# A nanobody on the helical face of a transamidase GatB domain protein

The nanobody covered a mostly helical surface of its target, a transamidase GatB domain protein. Two stretches of the target chain formed this surface, one near the N-terminus and one near the middle of the sequence. Together they presented a hydrophobic patch bordered by many acidic side chains. All structures and outcomes described here were computed, so the effects on binding, however reasonable, remain unmeasured predictions.

Target sequence: MTIKERLNNDIKEAMRAKEKELLTTLRLITAAVKQVEVDERIEVDDERMLVILDKMSKQRKESIAQYEKANRDDLVAQEQFELDVLKNYLPEPLSAVEIEKMINTAITETGATKMADMGKVMALLKPNLQGRADMAQVSALIKAKLN

Starting nanobody: EVQLVESGGGLVQAGGSLRLFCAASGFTFKFYAMAWLRQAPGKRREWVADISSVGSTKYADSVKDRFTISRDNAKNTVSLQMNSLKPEDTAIYFCARLPPNYIRYGNIIGEDNTYWGQGTQVTVSS

This is the structural model for those sequences.
Amino acid sequence: MTIKERLNNDIKEAMRAKEKELLTTLRLITAAVKQVEVDERIEVDDERMLVILDKMSKQRKESIAQYEKANRDDLVAQEQFELDVLKNYLPEPLSAVEIEKMINTAITETGATKMADMGKVMALLKPNLQGRADMAQVSALIKAKLN
Amino acid sequence: EVQLVESGGGLVQAGGSLRLFCAASGFTFKFYAMAWLRQAPGKRREWVADISSVGSTKYADSVKDRFTISRDNAKNTVSLQMNSLKPEDTAIYFCARLPPNYIRYGNIIGEDNTYWGQGTQVTVSS
């Protein structure tokens, strides 16, 4: 079952149960997907869906940090709800041990030995790490291993 | 319609254990934070523990390290494992579906747009 199919089924269930706030959040996701489909002239598959969901999640995390500093617990609670809904469609995060193992394998498979090789290491890793790891942290770990 | 049915209550001696269960229906369970609340005789309903839709848990100080809240999104259930029970744990325990943007006020959860069942009695004898 694709993520888009799961999302559509969840929308139907939320409509039947008259869950207005949940439905609003689910429709933010479909709106973002439709915007990408129009702008890029594509049909969003699961790979592209994970990119969209990860971006939306990062935006919520940034808003939560801002609202926490402003002591706006009401806004934090709303963003946290949206973030948790988004997480329902993302795969389980990888552990630090799993990430390091995948990095080492990718360095070996690409033959990477220096910083100029970073791009091909990242290209090999990205499909398997999208939505499951902090890509800035991954980049830093690769950099440490190639220097 | 939202339905929450608690079970697993009973009489237990101090130091004993009980496991409460909550069967949920009528809503998209996997997207809602759930909680256990309790009401002792003559007291206001108080928050015991909650669990987010993604498994993040929080506990009242009075039950921390003794109680464990968990959920099963495939079976639409919430449970509360209660260990090292004390007489002050005697109460009616309610399973609750929290509103999407719930806020905790100290150890009290706001009641607006919170749904809860009929409760299950837990009695801890000394």

Residues are numbered sequentially along each chain, without an antibody numbering scheme. In the starting design, the binder's CDR1 loop placed Phe31 against target Asp10, Leu22, Val85, Asn88 and Tyr89. Binder Thr28 and Tyr32 hydrogen-bonded to Glu19 in a target loop, and binder Lys30 formed a salt bridge with target Asp10. From CDR2, Val54 rested on target Asp84 and Lys87. From CDR3, Pro100 lay against target Glu21 and Phe81, and Ile103 against target Asp74.

Each trial was built on and compared with the best design so far, called the reference. All swaps were in the binder.

## The CDR2 edge and the loop around target Glu19

In trial 1, Val54→Lys made predicted binding much weaker. The valine had fitted against target Asp84 and Lys87, whereas the variant could not be placed reliably on the target. A lysine might have paired with the aspartate, but it also brought a long, positive side chain toward Lys87. Repulsion or crowding was a possible cause, though no dependable structure was available to check either.

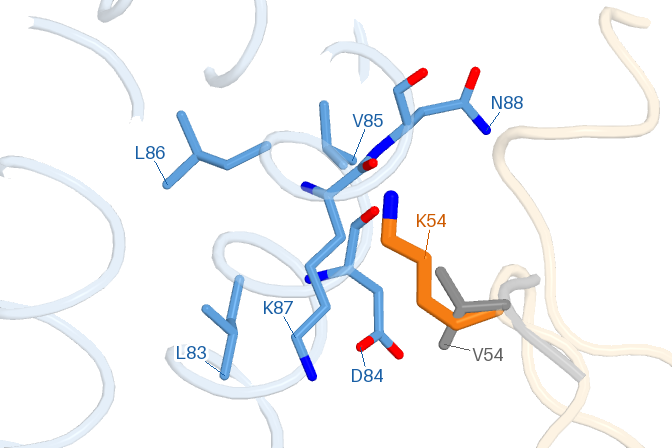
Val54→Lys laid onto the earlier design's pose near target Asp84, Lys87 and Asn88, with the old side chain gray, the new one orange and target residues blue. These views use one predicted model apiece and draw its polar contacts as dashes; the description keeps to bonds found in a majority of the models.

Trial 2, Thr28→Asn, gave stronger predicted binding. The threonine had touched target Glu13 and hydrogen-bonded to Glu19 through both side chain and backbone. Asparagine kept the backbone bond, gave up the side-chain bond, and lay against target Glu13, Glu19 and Leu22. Its broader fit may have outweighed the lost bond. This variant became the reference.

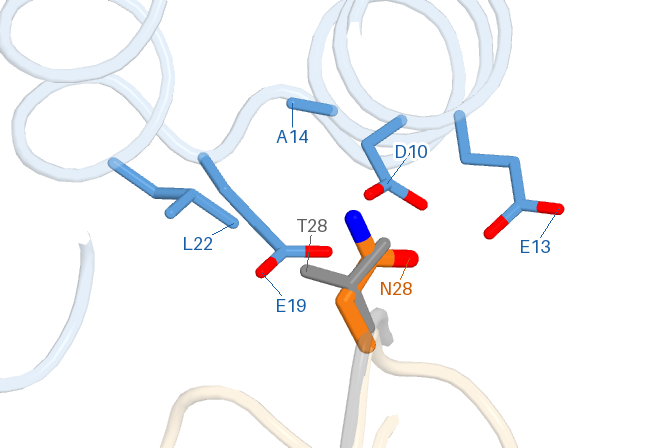
Thr28→Asn among target Asp10, Glu13, Ala14, Glu19 and Leu22.

Trial 3 combined Tyr32→Lys/Pro100→Trp/Ile103→Lys, and modelled binding was far weaker. Binder Lys32 formed a salt bridge with target Glu19 in place of the tyrosine's hydrogen bond and packing. Trp100 kept the proline's partners and also reached target Gln78, while Lys103 lay on target Asp73 instead of Asp74. These contacts did not explain so large a drop, and no one swap could be blamed. A new salt bridge and a bigger ring were no guarantee of improvement.

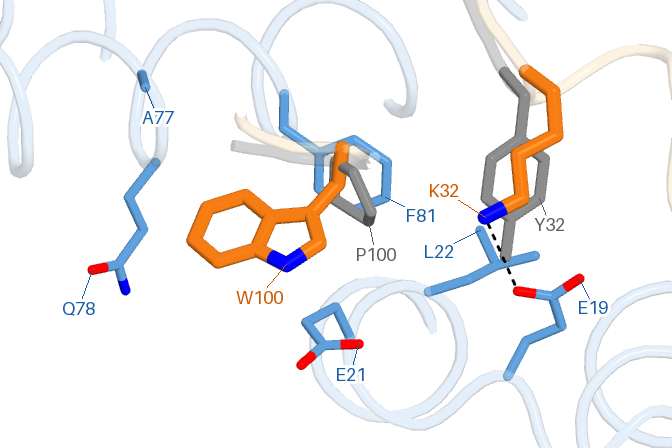
Pro100→Trp and Tyr32→Lys with target Glu19, Glu21, Leu22, Gln78 and Phe81.

With Asn28→Gln in trial 4, computed binding grew stronger. Longer by one methylene, glutamine hydrogen-bonded to the backbone of target Asp10 and Ala14. It stayed against Glu13 but gave up the asparagine's contacts with Glu19 and Leu22. Nearby, binder Tyr32 shifted its packing from target Glu19 to Leu22, and binder Arg97 gained a salt bridge with Glu19. The extra reach probably let the amide engage the helix, although the neighbouring changes may also have helped. Gln28 was carried forward in the new reference.

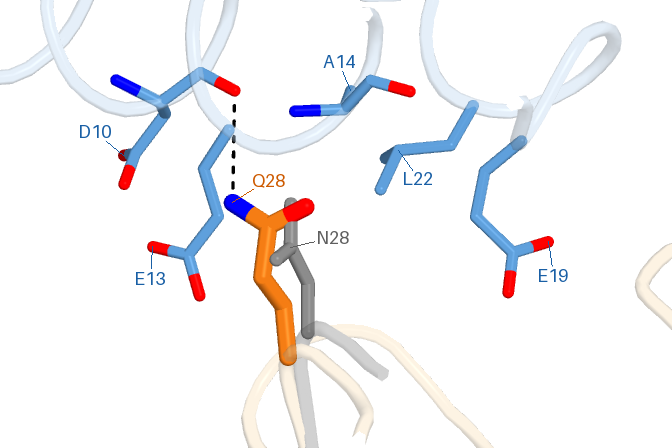
Asn28→Gln beside target Asp10, Glu13, Ala14, Glu19 and Leu22.

## CDR1 and CDR3 across the helices

Trial 5, Tyr32→Phe/Pro100→Ser/Asn101→Thr, left predicted binding essentially unchanged. Lacking the hydroxyl, binder Phe32 lost the hydrogen bond to target Glu19, but its ring lay against Glu19 and Leu22. Ser100 kept contact with target Glu21 and Phe81. Thr101 settled on target Ala77 and Gln78, where the asparagine had only grazed Ala77, and binder Gln28 added packing against target Ala14. Either each swap was tolerated or gains and losses cancelled. None was kept.

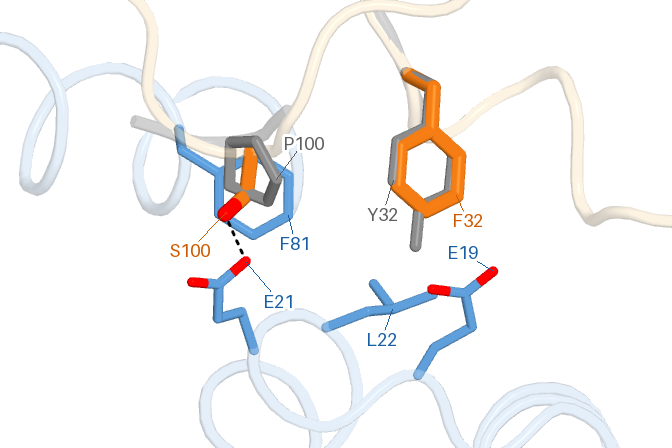
Pro100→Ser and Tyr32→Phe with target Glu19, Glu21, Leu22 and Phe81.

Trial 6 introduced Gln28→Leu/Pro100→Asp/Asn101→Met and greatly weakened predicted binding. Leu28 traded the glutamine's bonds to the helix for packing on target Glu13, Ala14, Glu19 and Leu22, plus a backbone bond to Glu19. Neither Asp100 nor Met101 held a lasting contact, and the nanobody shifted. Binder Tyr32 moved from target Leu22 to Glu19 and Phe81, and binder Ser53 bonded to the backbone of target Asp84. Binder Val54 lost its contact with that aspartate, and Arg97 lost its salt bridge. Placing a carboxylate near target Glu21 and Phe81 was plausibly unfavorable, but the trial did not isolate that swap.

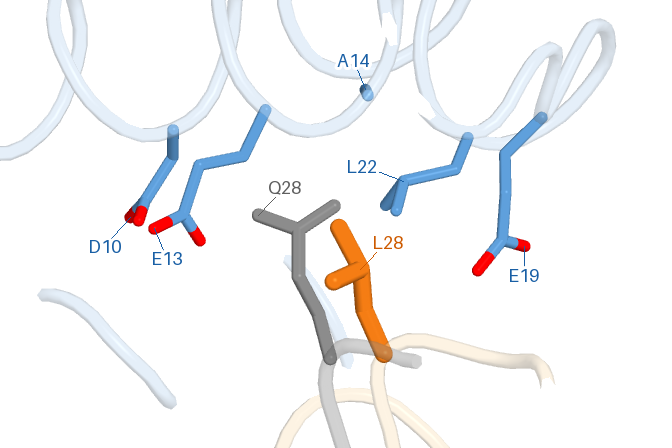
Gln28→Leu among target Asp10, Glu13, Ala14, Glu19 and Leu22.

After Phe27→His/Phe31→Arg/Ile103→Glu in trial 7, expected binding was much weaker. No dependable arrangement of the complex emerged. Binder Phe27 had only brushed target Glu19, but Phe31 had occupied the hydrophobic patch and Ile103 had rested on target Asp74. Arginine would have brought charge into the patch, and glutamate would have set one acid beside another. Either could have been costly, and a contribution from the histidine could not be excluded.

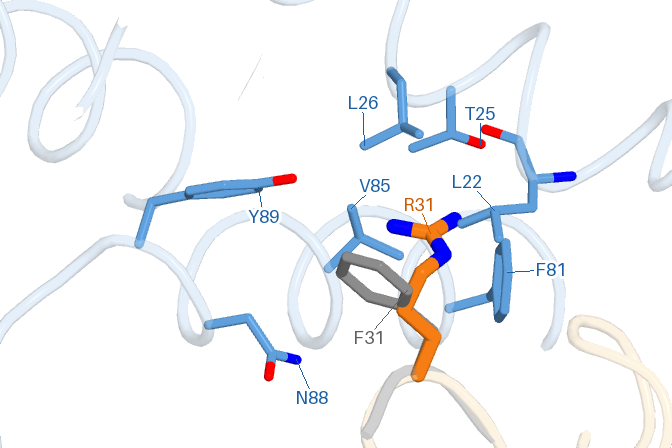
Phe31→Arg laid onto the earlier design's pose, with target Leu22, Leu26, Phe81, Val85, Asn88 and Tyr89.

Trial 8 tested Ile103→Asn alone, and predicted binding became far weaker. The isoleucine's contact with target Asp74 had looked modest, yet without it the nanobody had no well-defined placement. That contact hardly accounted for the size of the effect. The branched, nonpolar side chain may also have supported the shape of CDR3.

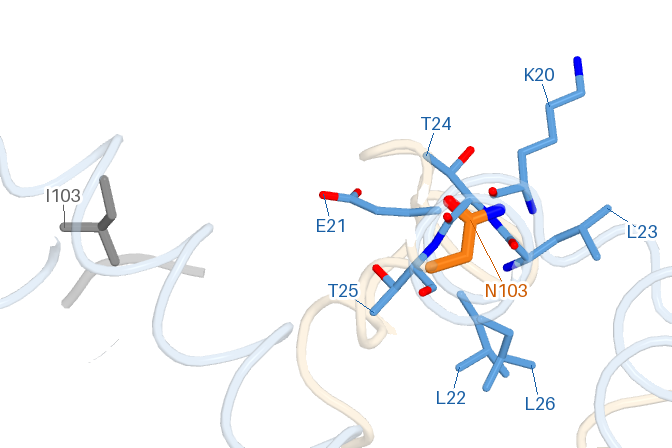
Ile103→Asn laid onto the earlier design's pose, with target residues Lys20 through Leu26.

## The charged rim at target Asp84 and Asp10

In trial 9, Gln28→Thr/Val54→Gln/Ile103→Val led to weaker modelled binding. Binder Gln54 preserved the packing on target Asp84 and Lys87 and added a hydrogen bond to the Asp84 backbone. However, Thr28 only skimmed target Glu13, Ala14 and Leu22, and the shorter Val103 scarcely reached target Asp73 and Asp74. Binder Tyr32 regained packing on target Glu19, while binder Lys30 lost a backbone hydrogen bond to target Asn88 that was present in the reference. Looser contact at positions 28 and 103 may have outweighed anything gained at 54.

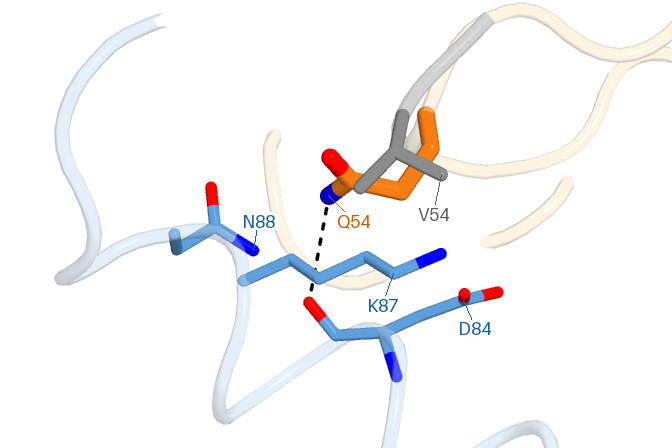
Val54→Gln next to target Asp84, Lys87 and Asn88.

Lys30→Leu, in trial 10, sharply weakened computed binding. Leucine kept the backbone bond to target Asn88 and leaned against that residue, but it could not replace the salt bridge with target Asp10. The swap also removed a positive charge from the vicinity of target Arg6. Pairing with the aspartate was apparently worth more than relief from that repulsion and the new packing together.

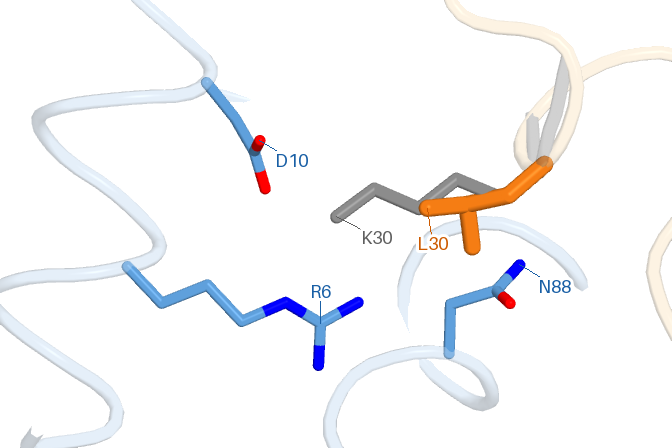
Lys30→Leu with target Arg6, Asp10 and Asn88.

## The patch around target Leu22 and Phe81

Trial 11, Pro100→Leu, gave much weaker predicted binding. Leucine still met target Glu21 and Phe81 and added Leu22, so lost contacts were not the explanation. Proline is compact and restricts the backbone, and a larger, more flexible residue may have disturbed the seating of CDR3.

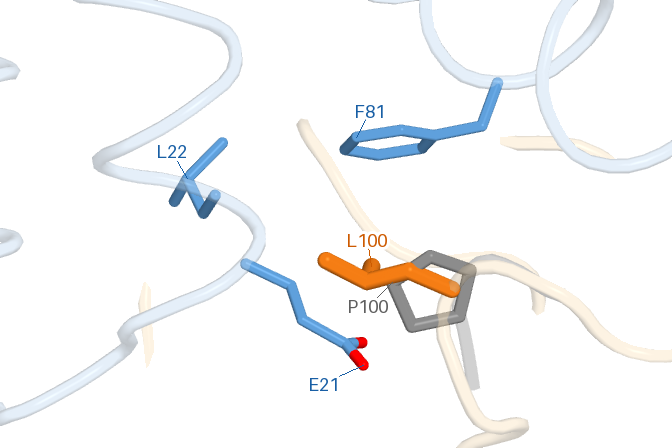
Pro100→Leu beside target Glu21, Leu22 and Phe81.

With Pro100→Met in trial 12, modelled binding was again far weaker. Methionine lay against target Glu21, Gln78 and Phe81. Binder Gln28 gained contact with target Leu22 and a backbone bond to Glu19, binder Tyr32 moved its packing from Leu22 to Glu19, and the salt bridge from binder Arg97 disappeared. Leucine and methionine had each been costly alone, and tryptophan and aspartate had appeared in poorly ranked combinations, whereas serine had appeared in a neutral one. The pattern suggested that a small, uncharged residue mattered here, perhaps more than rigidity itself.

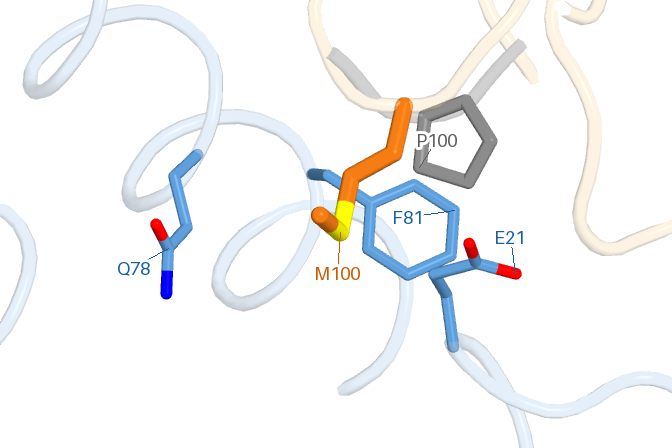
Pro100→Met beside target Glu21, Gln78 and Phe81.

In trial 13, Phe31→Asn left expected binding much weaker. The ring had spanned target Asp10, Leu22, Val85, Asn88 and Tyr89, and the variant found no reliable position on the target. A small polar amide presumably could not cover the nonpolar surface between the two stretches of target chain. This single swap supported the importance of Phe31, which trial 7 had only suggested.

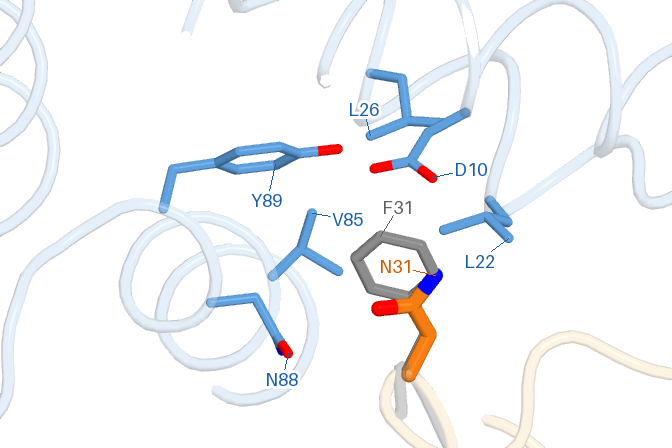
Phe31→Asn laid onto the earlier design's pose, among target Asp10, Leu22, Leu26, Val85, Asn88 and Tyr89.

## The margins of the interface

Trial 14, Tyr102→Ala, made no appreciable difference to predicted binding. Both side chains only grazed target Ala77, and binder Ile103 picked up a contact with target Asp73. Unlike Phe31, this aromatic residue seemed to contribute little to the interface. The reference remained the design from trial 4.

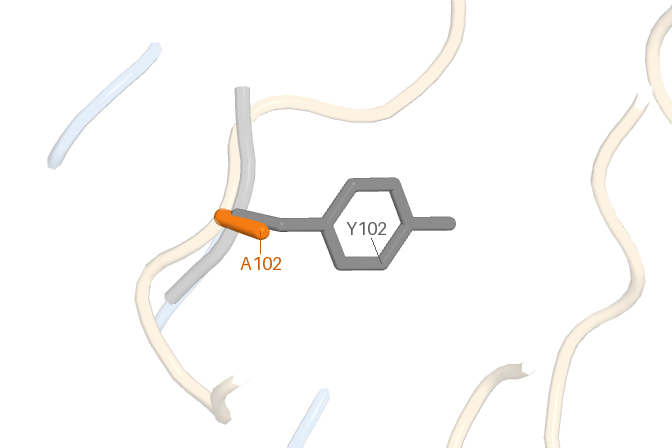
Tyr102→Ala, with no target residue near enough to be drawn.

Trial 15 combined Gln28→Ser/Val54→Gln/Ser56→Arg, and predicted binding was stronger. Ser28 gave up the glutamine's contacts with the helix and hydrogen-bonded to target Glu19 through both side chain and backbone. Gln54 again bonded to the backbone of target Asp84 while resting on Asp84 and Lys87. Where Ser56 had made no stable contact, Arg56 lay along target Gln80 and formed a salt bridge with Asp84, despite the like charge of nearby Lys87. Binder Tyr32 moved its packing from target Leu22 to Glu19, and both the Lys30 backbone bond and the Arg97 salt bridge were lost from the binder.

A fuller engagement of target Asp84 by CDR2 was a plausible source of the gain. No swap was isolated, however, and Gln54 had also been present in the lower-ranked variant of trial 9. All three swaps were carried forward.

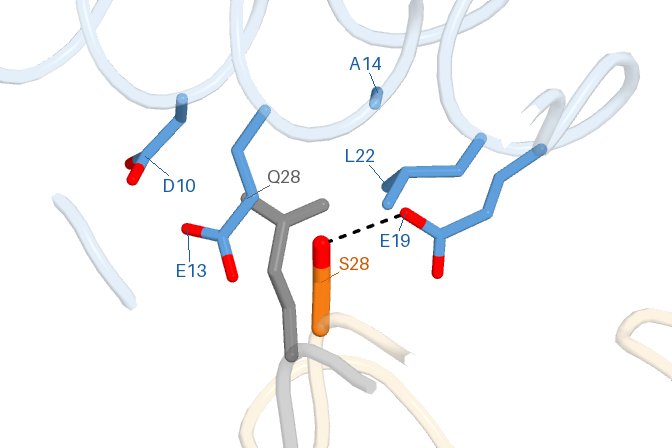
Gln28→Ser among target Asp10, Glu13, Ala14, Glu19 and Leu22.

## The interface as a whole

The best design was that of trial 15, which differed from the start by Thr28→Ser/Val54→Gln/Ser56→Arg. Its predicted binding was much stronger than that of the starting nanobody, and its interface was modelled with confidence.

Final nanobody: EVQLVESGGGLVQAGGSLRLFCAASGFSFKFYAMAWLRQAPGKRREWVADISSQGRTKYADSVKDRFTISRDNAKNTVSLQMNSLKPEDTAIYFCARLPPNYIRYGNIIGEDNTYWGQGTQVTVSS

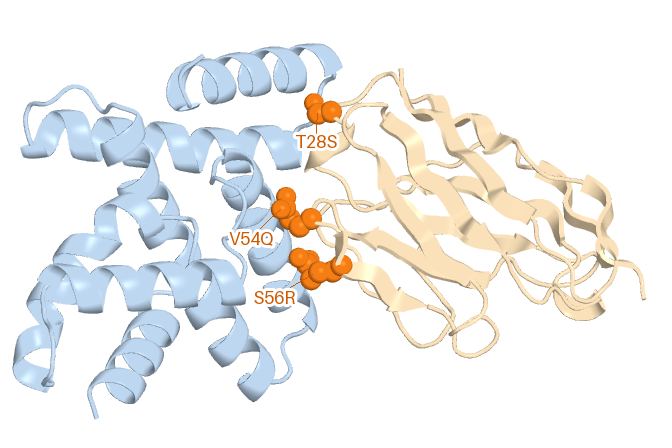
The whole final complex, with the target pale blue, the binder pale orange and the side chains that differ from the start as orange spheres.

The predictions favored a binder with an aromatic ring at position 31 on the target's hydrophobic patch, a positive charge at 30 to pair with target Asp10, a compact residue such as proline at 100 against target Glu21 and Phe81, and isoleucine at 103 beside target Asp74. A single swap at any of these positions was enough to weaken predicted binding greatly.

Around that core, they favored polar side chains matched to the acidic rim. At binder position 28, glutamine ranked above asparagine and asparagine above threonine, while serine served in the best combination. That design also kept Tyr32 against target Glu19 and set Gln54 and Arg56 around target Asp84. Binder position 102 tolerated the loss of its ring.

The predictions disfavored lysine at 54, leucine at 30, larger side chains at 100 and asparagine at 31 or 103. On the less direct evidence of combined swaps, they also argued against charged residues at 31, 100 and 103.